# Swaps in a minibinder against an Asgard nucleotidyltransferase domain-containing protein

The target was a nucleotidyltransferase domain-containing protein from the Asgard group.

Target sequence: MSNMITSNQEENLTHLVESFKMELSPLFKKYNVSFAYFGGSWVRGKQSAFSDMDIFVSLPSLVTLSSEEIFVLLSDFSRKACEITKQDTLEITVLERIPLHVQFQAIKDGILLYEENKDIRINFIENLLKYYYDHKIWYHNYLSQAVEG

Starting binder sequence: DDDDDDDDDDEEELEILIEFFFDFFDEAMEVIDKFLDAIKKASDNGDTELAKIIAEILLAIYDEMWDDLDELQDQLLKILRKLRN

Folding the sequences together gives this model.
């Protein structure tokens, strides 16, 4: 059984999401975000008071930056996002920099906030599916060798 | 409007299929992990025949689970093509 959000929590989540879409869209555009999902325990229905509110953003342009440049950029991005939303617990997480299973979970459980280019999001999801398919082949070969040995 | 309604239905279908695929994959990985632990325990105890039997059972279960995942992946790829236009 998946976690269930009560109707009061669902209304609060809907208001929060609409507020985030309006408040954060100019910032997403300014930072060249390709798409963004709202996630974390708040969305999964496991929120406690002050659980993390995660905004997962696609920022493919970061591939050309050093770790120090990325840190500065994300620190500024996060500060502005917290200021605009008045949410101190809000974190900006870059999808391209986290493990693939976390990326998939963010898209699976998350709520789409922003999308500048639909093809980039669709291609991102296709690549995630390809990665999981490659895991199938690896595990099958591993188990087949174990049976033979 | 035609296009707006179709796109919303396709996005909803994508969300449903992603959730189903990932939930099924997570359940499959839990089963695999439990069997791998049992195989390692049997091997560590020197019971190579038991380890082989457990691996054979897991492989049979694994093949069936991945057939289902292949069908889900095919459905996902179809909806992704529709969304891309």
């Amino acid at each position: 059984m998946s976690n269930m959000i009560t109707s009061n929590q669902e209304e609060n989540l809907t208001h929060l999401v609409e507020s985030f879409k309006m408040e954060l869209s100019p910032l997403f555009k300014k930072y060249n975000v390709s798409f963004a999902y709202f996630g974390g325990s708040w969305v999964r229905g496991k929120q406690s008071a002050f659980s993390d509110m995660d905004i997962f953003v696609s920022l493919p342009s970061l591939v050309t930056l050093s770790s120090e440049e990325i840190f500065v950029l994300l620190s500024d991005f996060s500060r502005k996002a917290c200021e605009i939303t008045k949410q101190d617990t809000l974190e900006i997480t870059v999808l391209e920099r986290i493990p693939l299973h976390v990326q998939f979970q963010a898209i699976k459980d998350g709520i789409l906030l922003y999308e500048e280019n639909k093809d980039i999001r669709i291609n991102f999801i296709e690549n995630l599916l390809k990665y999981y398919y490659d895991h199938k082949i690896w595990y099958h070969n591993y188990l087949s060798q174990a049976v033979e040995g | 409007d035609d296009d707006d309604d179709d796109d919303d239905d396709d996005e909803e279908e994508l969300e449903i299929l992603i959730e189903f695929f990932f939930d099924f994959f997570d359940e499959a990985m839990e089963v695999i992990d439990k069997f791998l632990d049992a195989i390692k325990k049997a091997s560590d105890n020197g019971d190579t025949e038991l380890a082989k039997i457990i691996a054979e059972i897991l492989l049979a279960i694994y093949d069936e689970m991945w057939d289902d995942l292949d069908e889900l992946q095919d459905q996902l790829l179809k909806i992704l093509r529709k969304l891309r236009n």

All structures and binding outcomes here came from computational prediction, and none was measured experimentally.

1. D7E+F21H+E56T was predicted to bind worse than the starting design, which remained the current lead. On the binder's first helix, Phe21 had rested against target Phe104, Leu129 and Tyr132, whereas Asp7 and Glu56 only grazed the target. The mutant could not be placed reliably. A polar histidine on that hydrophobic patch was the likeliest culprit, though it was not tested alone.

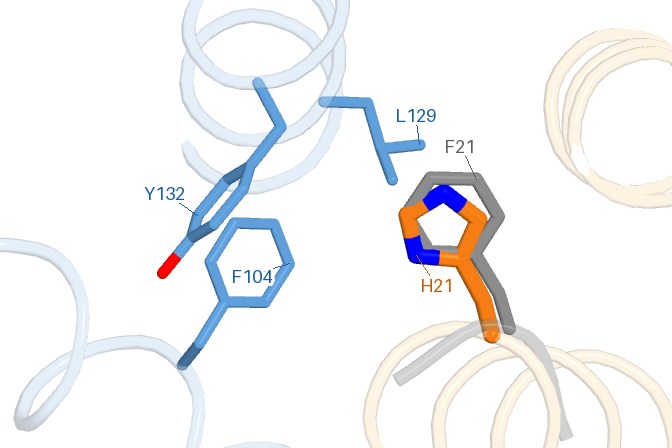
F21H beside target Phe104, Leu129 and Tyr132, with the old side chain in gray, the new one in orange and target residues in blue. Here and below, any dashes link polar atoms that lie close in one sampled model; the text goes by what most predictions agree on, which may be fewer bonds.

2. The calculation disfavored D23E+L83F. Binder Asp23 had formed a salt bridge with target Lys108, and Leu83, near the end of the second helix, had lain against target Lys118 and Ile122. Both swaps kept the chemistry but added bulk. With no trustworthy model of the complex, I could not tell which fitted poorly.

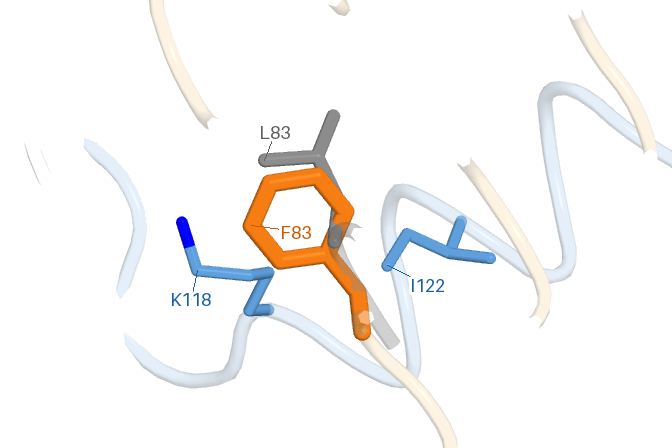
L83F with target Lys118 and Ile122.

3. L14I+L76K was also predicted to bind worse. Binder Leu14 had only brushed target Arg121 and Ile125, but Leu76 had made a hydrophobic contact with target Leu129. The binding mode became uncertain, perhaps because lysine brought a charge to that nonpolar spot.

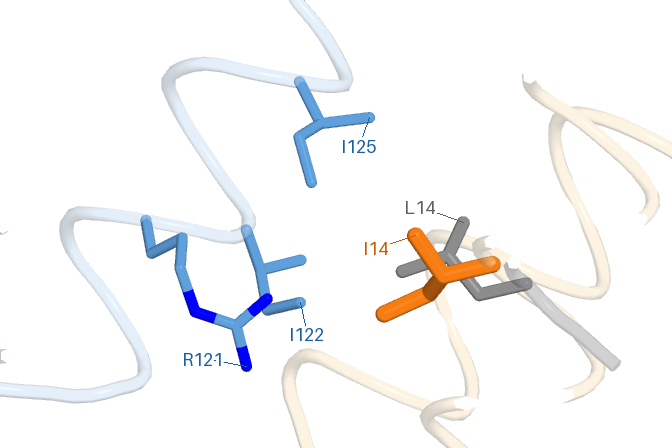
L14I with target Arg121, Ile122 and Ile125.

4. Predicted binding fell with F21I+L58R+L59M, and no dependable arrangement emerged. The binder lost the ring that had met target Phe104, Leu129 and Tyr132, along with the second-helix leucines that had touched target Leu143 and Val147. Removing the ring or putting a long, charged arginine beside Leu143 could each have done the harm.

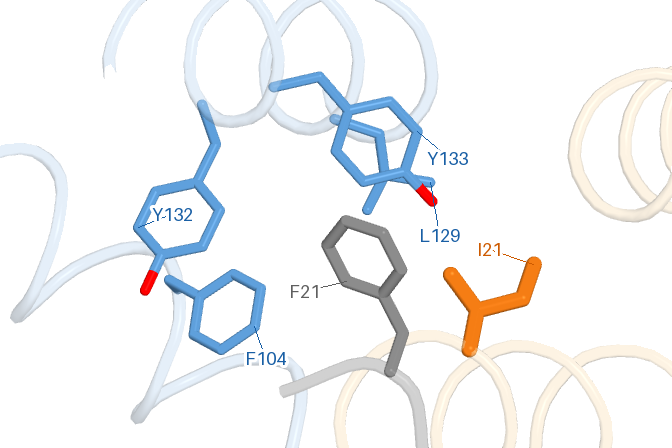
F21I with target Phe104, Leu129, Tyr132 and Tyr133.

5. D63E+L83A was disfavored by the calculation. Binder Asp63 had hardly reached target His140, while Leu83 had covered part of target Lys118 and Ile122. Alanine offers less surface there, a plausible cost, but the complex was too uncertain to show it.

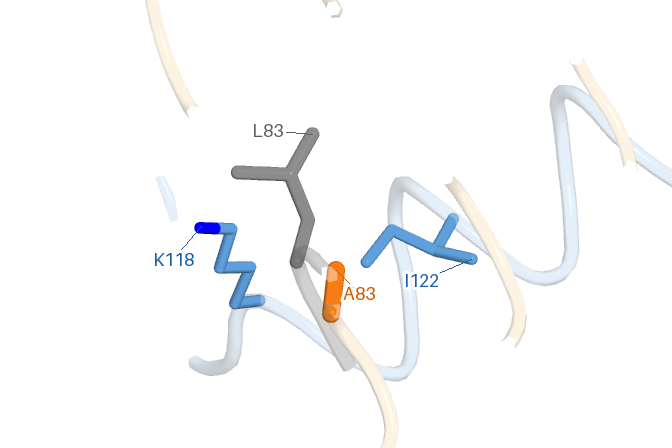
L83A with target Lys118 and Ile122.

6. For F22S+Y62D, the prediction was again worse binding. Binder Phe22 had sat against target Phe104, Gln105 and Lys108. Binder Tyr62 had contacted target Tyr139, His140 and Leu143 and hydrogen-bonded to the backbone of Lys136. Trading a large ring on each helix for a small polar group probably removed too much packing, and the model found no convincing placement.

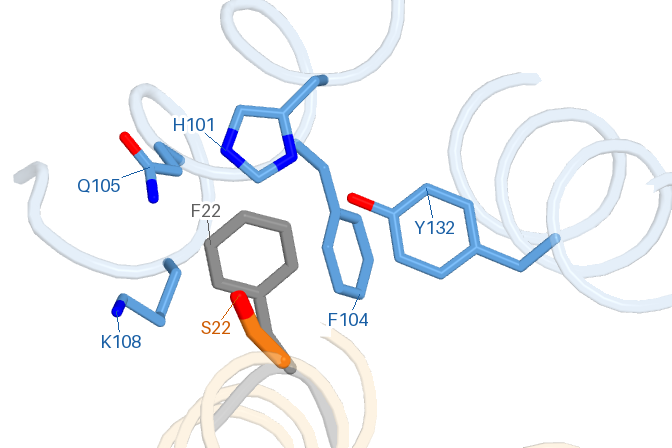
F22S with target His101, Phe104, Gln105, Lys108 and Tyr132.

7. F22Y+Y62F was predicted to bind better and became the current lead. Binder Tyr22 kept the contacts with target Phe104, Gln105 and Lys108. Binder Phe62 could no longer hydrogen-bond to target Lys136, but leaned on it and stayed against Tyr139, His140 and Leu143. Binder Ala55 loosened from target Val147. The hydroxyl at 62 was apparently dispensable, although the contacts did not explain the gain.

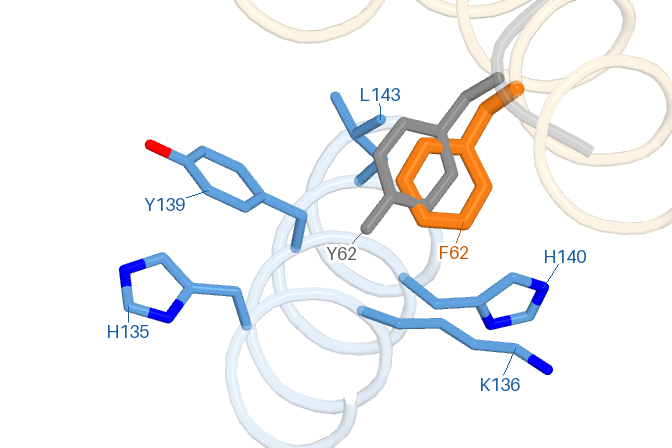
Y62F with target His135, Lys136, Tyr139, His140 and Leu143.

8. The calculation strongly disfavored A55K+L80R. Binder Ala55 had been just within reach of target Val147, and Leu80 had nestled among target Ile122, Ile125 and Glu126. Arginine might in principle pair with that glutamate, yet no reliable complex formed in the model. Long, charged side chains probably suited these largely aliphatic surroundings poorly.

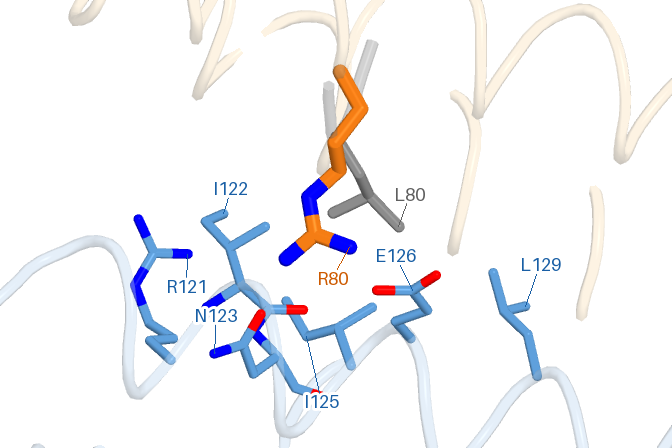
L80R, laid onto the earlier design's pose, with target Arg121, Ile122, Asn123, Ile125, Glu126 and Leu129.

9. F25H+L58V+R84M was predicted to bind far worse, and its position on the target was unresolved. Binder Phe25 had touched target Tyr132 and His135, and Leu58 had touched target Leu143. Binder Arg84 had lain along target Ile122, hydrogen-bonded to Asn123 and formed a salt bridge with Glu126. Methionine could mimic only the nonpolar part of that, though the smaller, polar ring at 25 or a helix-weakening valine may also have mattered.

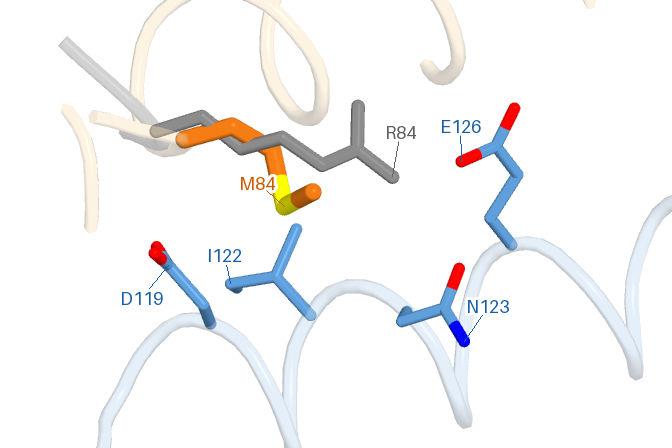
R84M with target Asp119, Ile122, Asn123 and Glu126.

10. Predicted binding dropped sharply with Y22Q+M29T. The binder gave up its ring against target Phe104, Gln105 and Lys108, and the methionine that had reached target Tyr139. I suspect the smaller, more polar replacements left the first helix too little hydrophobic surface, but there was no credible pose to inspect.

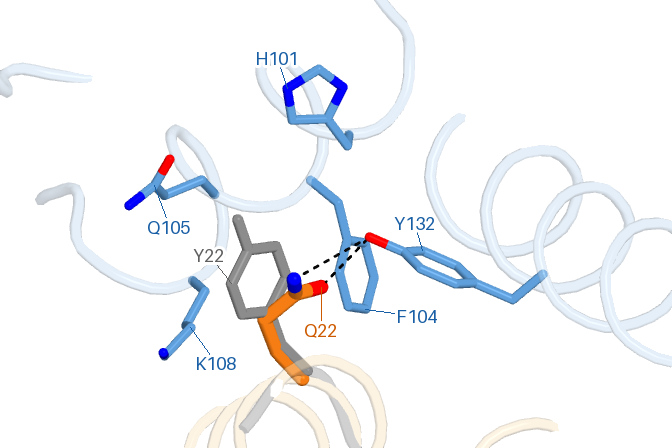
Y22Q with target His101, Phe104, Gln105, Lys108 and Tyr132.

11. E11A+Y22E was heavily disfavored by the calculation. Binder Glu11 had formed a salt bridge with target Arg121, despite lying near the like charge of target Glu115. Alanine removed attraction and repulsion together, while glutamate replaced the ring beside target Phe104. The model could not settle on a complex, and either swap might have been responsible.

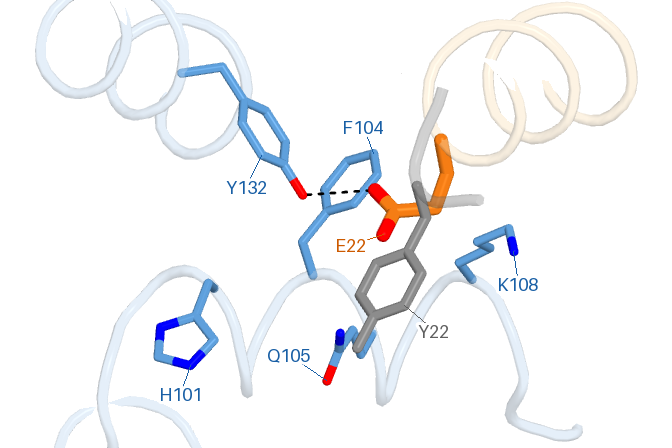
Y22E with target His101, Phe104, Gln105, Lys108 and Tyr132.

12. L58A+Q73M was favored by the calculation and took over as the current lead. Binder Gln73 had hydrogen-bonded to the backbone of target Leu129, whereas Met73 spread across Leu129, Lys130 and Tyr133. Binder Ala58 still touched target Leu143. Nearby, binder Lys52 and Ala55 now met target Val147, and Leu59 met His140, as if the smaller residue let the helix settle closer. Meanwhile binder Asp23 lost its salt bridge to Lys108, and Phe62 drew away from Lys136 and His140. Either swap could have supplied the gain.

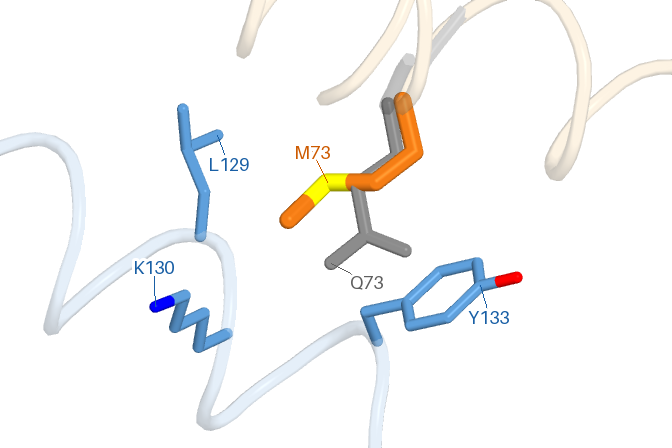
Q73M with target Leu129, Lys130 and Tyr133.

13. E11S+A58M+R84K was predicted to bind much worse, with no secure placement. On the binder, serine removed the salt bridge to target Arg121, and methionine restored bulk beside target Leu143. Lysine kept the charge at 84 but lacked the guanidinium group that suits a joint approach to target Asn123 and Glu126. The three effects could not be separated.

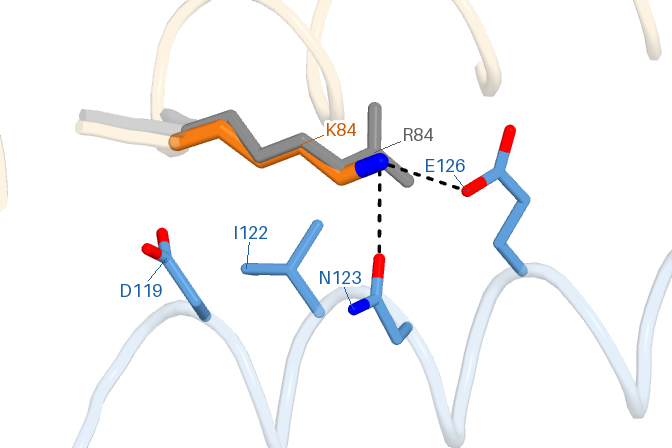
R84K with target Asp119, Ile122, Asn123 and Glu126.

14. The calculation disfavored Y22E+F25Y. Binder Glu22 still touched target Phe104 and Lys108 and formed a salt bridge with the lysine, but lost Gln105. Binder Tyr25 stayed on target Tyr132 and hydrogen-bonded to His135, which phenylalanine had simply touched. Binder Phe62 regained target Lys136 and His140. The new polar bonds seemingly did not repay the loss of the ring at 22. Since glutamate there still allowed a defined complex, E11A probably contributed to the larger drop in mutant 11.

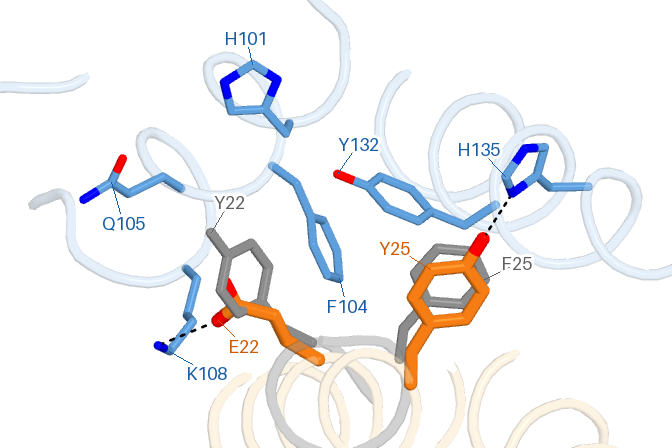
Y22E+F25Y with target His101, Phe104, Gln105, Lys108, Tyr132 and His135.

15. Predicted binding improved with F25Y+D67K, which became the current lead. Binder Tyr25 rested on target Tyr132 without a steady His135 contact, and Phe62 again recovered target Lys136 and His140. Neither aspartate nor lysine at binder position 67 engaged the target consistently, so any effect there was presumably indirect, perhaps through lowering the binder's negative charge. Because mutant 14 shared F25Y, the comparison suggested that Y22E had hurt, that D67K helped, or both.

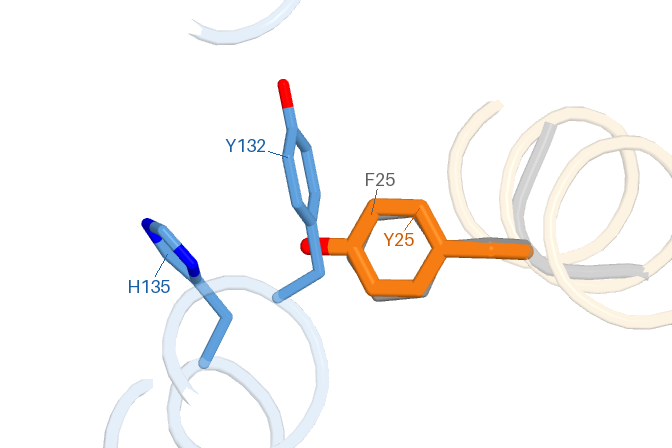
F25Y with target Tyr132 and His135.

16. E56W+L76M+L83A was strongly disfavored by the calculation. Binder Trp56 scarcely reached target Val147, which the glutamate had lain against, while Met76 and Ala83 kept their contacts with target Leu129 and Ile122. Binder Asp7 lost a salt bridge to target Lys118, Phe21 left Leu129, and Glu11 moved away from Glu115. In return, binder Ile18 reached target Phe104, Leu36 reached Leu143 and Asp23 paired with Lys108. Thinner packing at 83 may have contributed, as in mutant 5, but these mixed changes did not account for so large a drop.

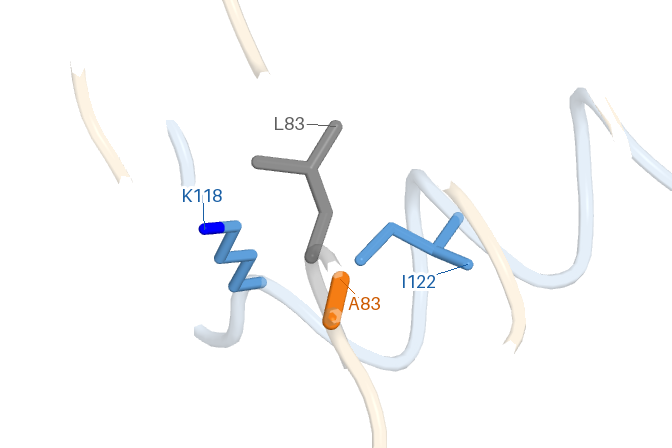
L83A with target Lys118 and Ile122.

17. F21Y+M73E+L77Y was predicted to bind better and became the current lead. Binder Tyr21 held target Phe104, Leu129 and Tyr132, though no longer Tyr133. Binder Glu73 traded the methionine's packing for a salt bridge with target Lys136, and Tyr77 added target Leu129 to the leucine's contact with Glu126. Elsewhere on the binder, Tyr22 and Tyr25 hydrogen-bonded to the backbones of target His101 and Tyr132, respectively, and Asp23 paired with Lys108, while Leu69 and Asp70 let go of Tyr133. The added polar bonds and broader ring plausibly outweighed those losses, but no swap could be credited alone.

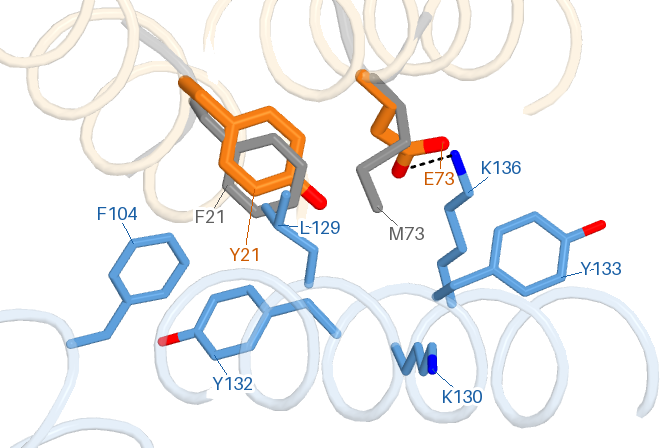
F21Y+M73E with target Phe104, Leu129, Lys130, Tyr132, Tyr133 and Lys136.

Mutant 17 was the best design overall, with a confidently modelled interface and far better predicted binding than the start. It carried F21Y+F22Y+F25Y+L58A+Y62F+D67K+Q73E+L77Y.

Final binder sequence: DDDDDDDDDDEEELEILIEFYYDFYDEAMEVIDKFLDAIKKASDNGDTELAKIIAEIALAIFDEMWKDLDELEDQLYKILRKLRN

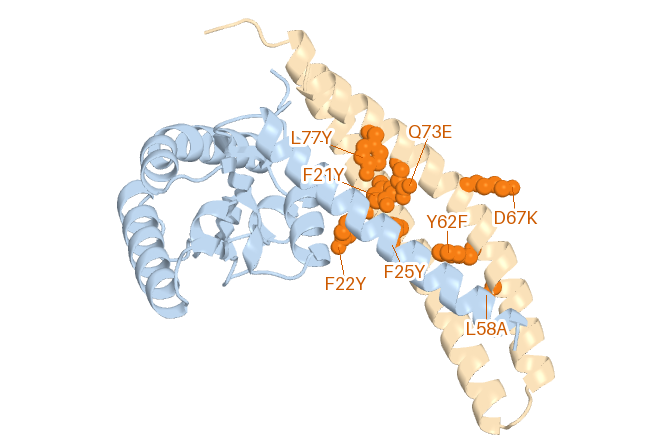
The whole final complex, with the target in pale blue, the binder in pale orange and side chains that differ from the start as orange spheres.

For this target, the predictions favored large aromatic rings at binder positions 21, 22 and 25, covering target Phe104, Lys108, Leu129 and Tyr132. The best design had tyrosine at all three, with the last two also hydrogen-bonding to the target's backbone. Another ring, at binder position 62, suited target Lys136, Tyr139, His140 and Leu143 and needed no hydroxyl. Alanine fitted at 58, while binder Leu76, Tyr77 and Leu80 covered the hydrophobic stretch of target Ile122, Ile125 and Leu129.

Around that packing, the favored design matched charges: binder Asp7 to target Lys118, Glu11 to Arg121, Asp23 to Lys108, Asp70 and Glu73 to Lys136, and Arg84 to Glu126. The predictions argued against replacing the rings with smaller or charged side chains, putting lysine or arginine at binder positions 55, 58, 76 or 80, and giving up Glu11, Leu83 or Arg84. Every mutant combined swaps, so these preferences remained inferences rather than tests of single residues.